# Designing a nanobody against a DUF2239 family protein

The starting design is a nanobody whose CDR loops rest on a mostly helical patch of a DUF2239 family protein from Rhodanobacteraceae. All structures and binding outcomes here are computed, not measured.

Target: MTNPSQKTAVQTTDSLAPARLQQVSRNVTMLPRHWEWLALQSRSASGTLRLLIDDARRDRDGAHRVRESKEKCYQFMRDMAGNRPHFEEAIRALFAANAALFHEKIALWPAAIREEISILSAPVWASVTEAESGS

Starting nanobody: QVQLQESGGGLVQAGGSLRLSCAASAASSSIRFMGWYRQAPGKERAAAAAATRGSSAYAADSVKGRFTISRDNAKNTVYLQMNSLKPEDTAVYYCAAFTFTPRFTRYWGQGTQVTVSS

Numbering is sequential along each chain, not by an antibody scheme. The binder's F33, Y58, F98, F100 and F104 cover a nonpolar surface around target F76 and M80. Its polar side chains meet target D79, E115 and E116. All mutations are in the binder.

## Trial 1: R32K+P102V

R32 in CDR1 forms a salt bridge with target E116, while P102 in CDR3 grazes E68 and K72. Is predicted binding better after R32K+P102V, or not?

Result: It's worse, with no reliable pose. Lysine's shorter reach or the loss of proline's rigidity could be responsible.

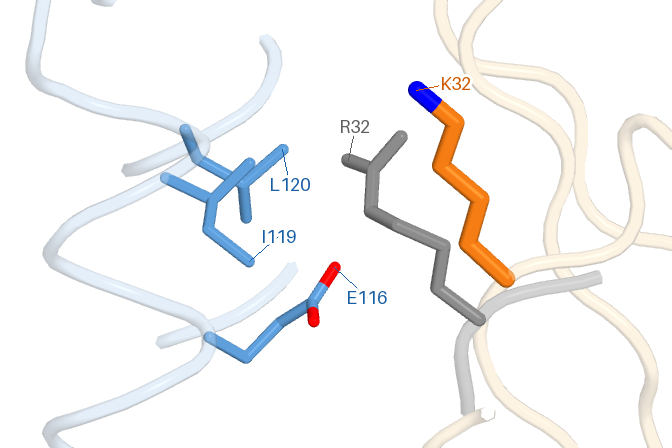
R32K near target E116, I119 and L120, with the old side chain gray, the new one orange and target residues blue. In every panel, a dashed line is a polar contact in that particular model; some don't hold up in repeat predictions, and the text doesn't count them.

## Trial 2: S56A+T101L+F104W

S56 in CDR2 touches target A112 and hydrogen-bonds to E115. In CDR3, T101 brushes K72, and F104 lies against K72, Q75 and F76. Would you expect these mutations to loosen the hold?

Result: Yes, the modelled hold loosens and the placement becomes uncertain. Alanine cannot keep the hydrogen bond, and the larger residues may crowd CDR3.

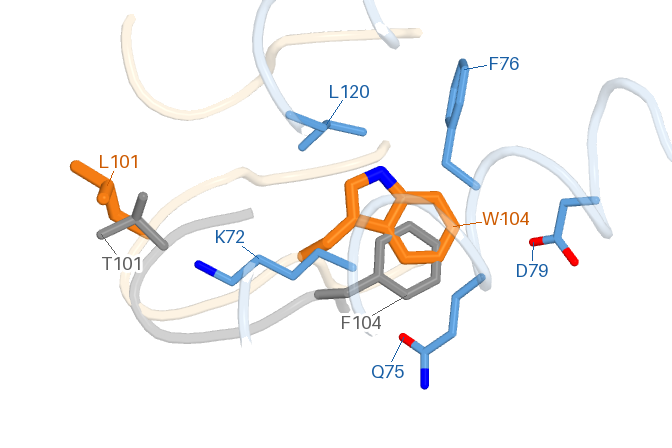
F104W and T101L overlaid on the earlier pose, near target K72, Q75 and F76.

## Trial 3: F33L

F33 in CDR1 nestles against target F76, M80 and E116. Would F33L disrupt binding?

Result: Yes, predicted binding suffers, and no dependable pose emerges. Leucine is also nonpolar, so this central spot probably needs the ring's size or shape.

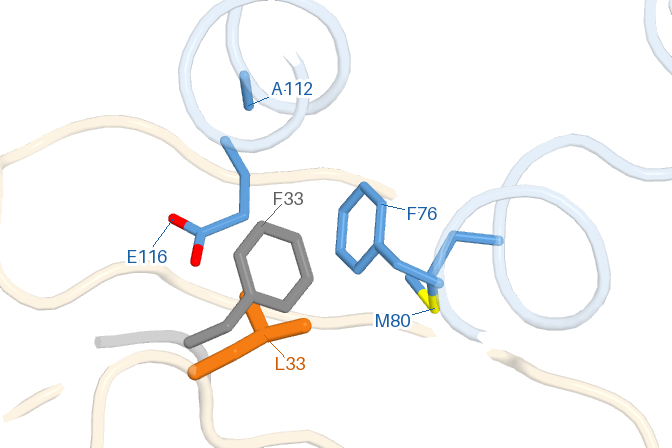
F33L beside target F76, M80 and E116.

## Trial 4: S56M+R103I

S56 bonds to target E115, and R103 in CDR3 barely reaches K72. Would this variant outcompete the running best?

Result: No, it is predicted to lose, with no clear docking position. Methionine, like alanine, lacks the hydroxyl that serves E115, though R103I may also matter.

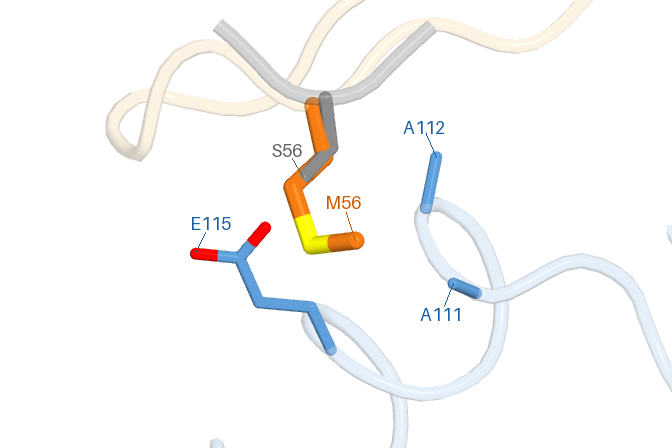
S56M beside target A111, A112 and E115.

## Trial 5: T52K+P102S+R106K

T52 in CDR2 touches target A112 and bonds to E115. P102 skims E68 and K72, while R106 in CDR3 salt-bridges D79 near the like-charged R78. Do these mutations leave the target bound more firmly?

Result: No, less firmly in the prediction, and the pose is unresolved. Lysines could complement the acids, but their geometry may fit poorly, or serine may slacken the loop.

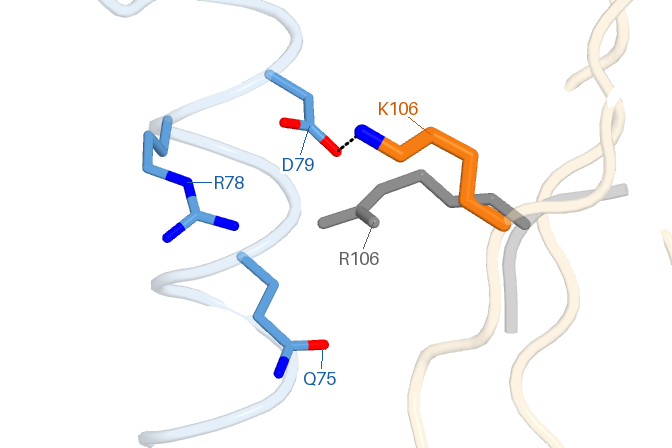
R106K near target Q75, R78 and D79.

## Trial 6: F100Y+R103P

F100 in CDR3 contacts target F76, E116 and L120, and its backbone bonds to K72. R103 only grazes K72. Is computed binding better after F100Y+R103P, or not?

Result: It's worse, without a trustworthy pose. Proline restricts the backbone and might distort CDR3, but the two effects are not separated here.

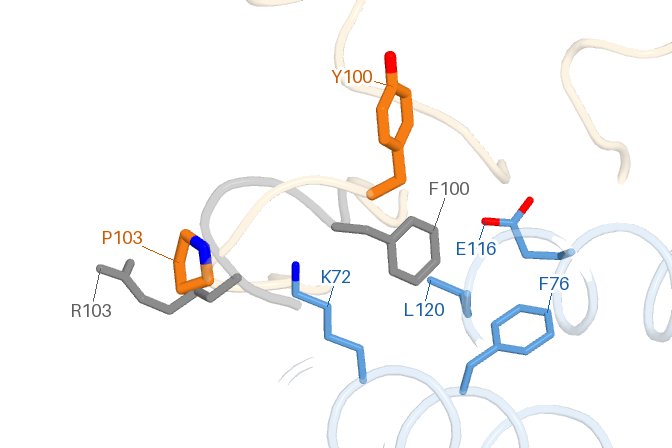
F100Y and R103P overlaid on the earlier pose, near target K72, F76, E116 and L120.

## Trial 7: S56T+F100Y

S56 bonds to target E115, and F100 lies against F76, E116 and L120. Would you expect this pair to loosen the hold?

Result: No, the predicted hold tightens greatly, and this becomes the running best. T56 keeps the E115 bond and adds contact with A111. Y100 trades contact with F76 for I119 and hydrogen-bonds to E116. That glutamate also gains contact with binder T52 but loses its salt bridge to R32.

Tyrosine plausibly suits a spot where nonpolar residues border an acid, though neither mutation can claim the gain alone. In hindsight, R103P looks the likelier problem in trial 6.

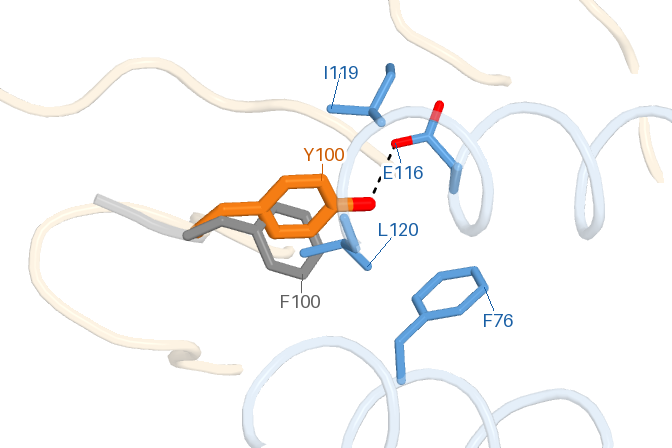
F100Y among target F76, E116, I119 and L120.

## Trial 8: G54S

G54 in CDR2 barely meets target E115. Would G54S disrupt binding?

Result: No, it enhances predicted binding and is carried forward. S54 hydrogen-bonds to E115, which probably explains the gain, since glycine has no side chain to offer the carboxylate.

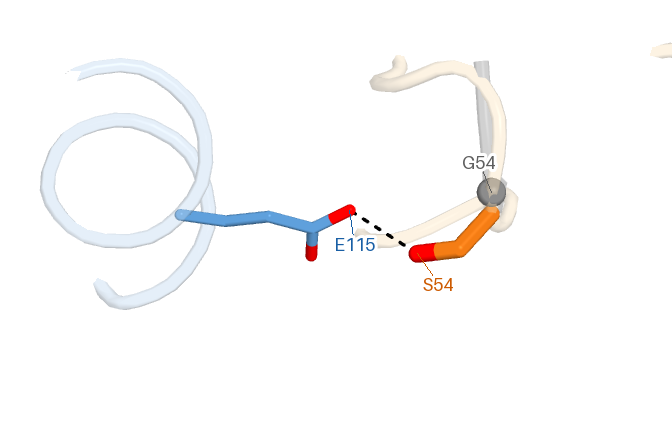
G54S beside target E115.

## Trial 9: Y58S

Y58 in CDR2 covers target M80, P110 and I113. Would the Y58S variant outcompete the running best?

Result: No, it is predicted to lose heavily. S58 touches A112 and bonds to the backbone of A111 and A112, but abandons the ring's contacts. Elsewhere, some packing is gained, while binder Y100 leaves I119 and P102 loses a backbone bond to K72. The new bonds apparently cannot replace the nonpolar cover.

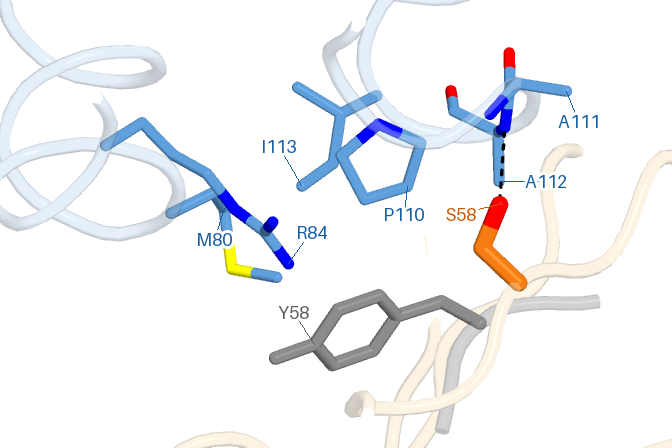
Y58S near target M80, P110, A111, A112 and I113.

## Trial 10: R32S+Y100I

R32 now only brushes target E116 and I119. Y100 bonds to E116 and rests on I119 and L120. Does this pair leave the target bound more firmly?

Result: No, far less firmly by prediction, with no settled pose. With R32 already peripheral, losing tyrosine's ring and hydroxyl is the likelier cause.

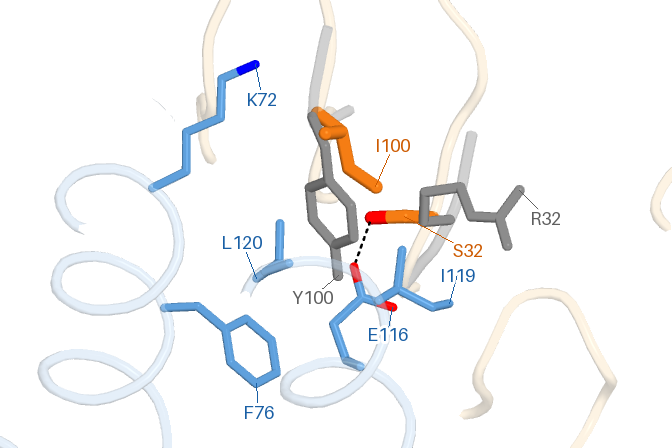
Y100I and R32S near target E116, I119 and L120.

## Trial 11: A57G+Y100V+R103K

A57 in CDR2 grazes target A112, R103 grazes K72, and Y100 spans E116, I119 and L120. Is predicted binding better after these mutations, or not?

Result: It's much worse, and no convincing placement appears. Valine cannot match tyrosine's reach or its bond to E116, and glycine may also loosen CDR2.

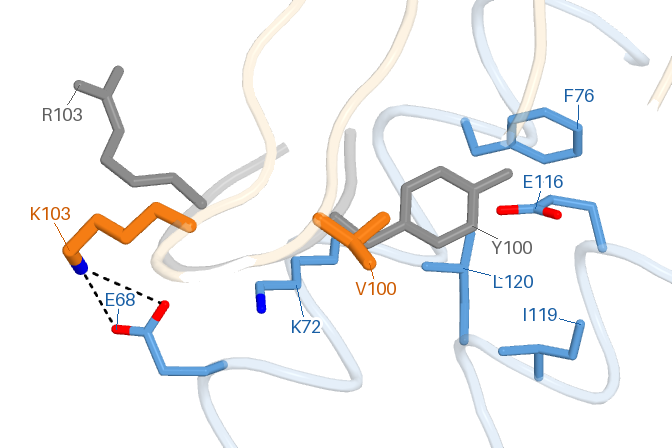
Y100V and R103K near target K72, E116, I119 and L120.

## Trial 12: Y58V

Y58 still covers target M80, P110 and I113. Would you expect Y58V to loosen the hold?

Result: Yes, the modelled hold loosens sharply. V58 touches P110 and A112 but misses M80 and I113, suggesting that it fills too little space in this design.

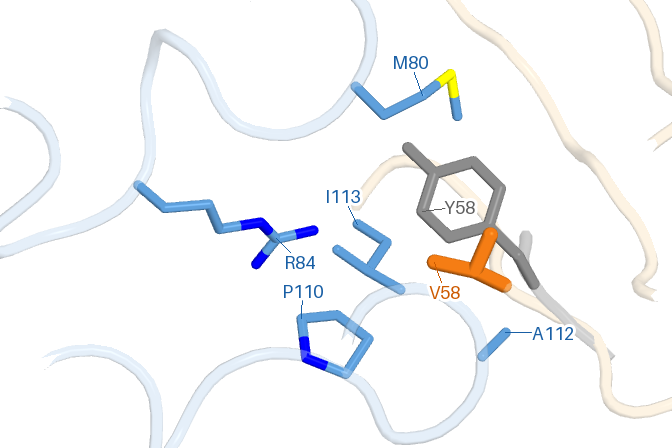
Y58V near target M80, P110, A112 and I113.

## Trial 13: T56N+Y58V+F104Y

T56 touches target A111 and A112 and bonds to E115. Y58 covers M80, P110 and I113, and F104 lies along K72, Q75 and F76. Would these mutations disrupt binding?

Result: No, predicted binding improves, making this the running best. N56 lets go of A111 but keeps the E115 bond. V58 contacts P110, A112 and, this time, I113. Y104 retains the ring's packing and adds a hydrogen bond to D79.

Since Y58V alone is costly, its partners apparently compensate, perhaps through the D79 bond, though their shares are unknown.

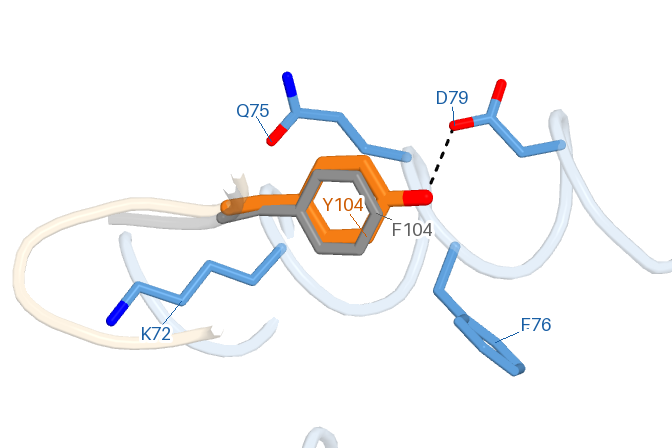
F104Y beside target K72, Q75, F76 and D79.

## Trial 14: F98I+Y100V+Y104S

In CDR3, F98 presses on target F76 and M80, while Y100 and Y104 pack nearby and bond to E116 and D79, respectively. Would this variant outcompete the running best?

Result: No, it is predicted to lose badly, with no credible pose. Stripping these rings together probably removes much of the loop's binding surface.

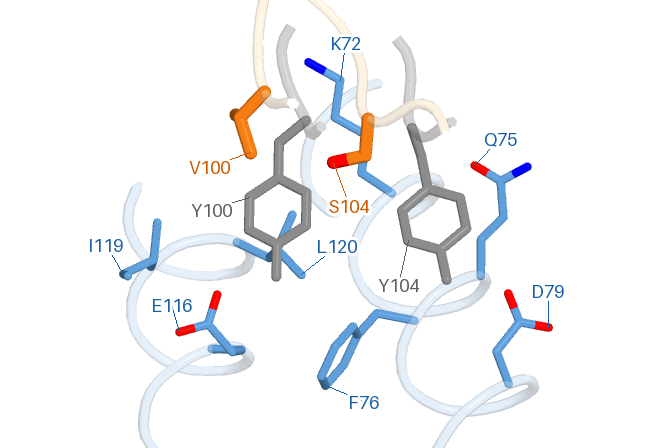
Y104S and Y100V overlaid on the earlier pose, near target F76, D79, E116 and L120.

## Trial 15: S30R

S30 in CDR1 has no consistent target contact. Does S30R leave the target bound more firmly?

Result: No, about as firmly in the prediction, so the running best stays. R30 finds no steady partner either, which probably leaves its charge unused.

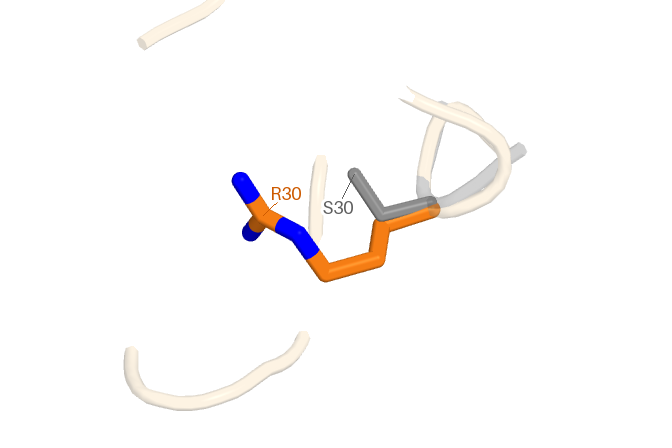
S30R, with no target residue close enough to draw.

## What this target wants

The overall best comes from trial 13 and carries G54S+S56N+Y58V+F100Y+F104Y. Its predicted binding is far better than the starting design's, and its modelled interface is moderately confident.

Final nanobody: QVQLQESGGGLVQAGGSLRLSCAASAASSSIRFMGWYRQAPGKERAAAAAATRSSNAVAADSVKGRFTISRDNAKNTVYLQMNSLKPEDTAVYYCAAFTYTPRYTRYWGQGTQVTVSS

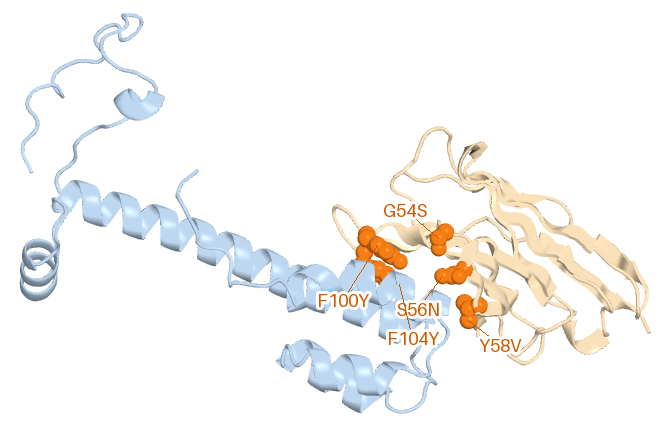
The final complex, with the target pale blue, the binder pale orange and mutated side chains as orange spheres.

The predictions favor an aromatic center with polar edges. Binder F33 and F98 cover target F76 and M80. Tyrosines at 100 and 104 combine packing with hydrogen bonds to E116 and D79, and R106 salt-bridges D79. Compact hydrogen-bond donors at 52, 54 and 56 gather around E115. Position 58 needs nonpolar contact with P110 and I113, from tyrosine or, alongside N56 and Y104, valine.

They disfavor leucine at 33 and shrinking 58 on its own. Aliphatic residues at 100, nonpolar residues at 56 and replacements of P102 or R103 also look risky, although these appear only in combinations.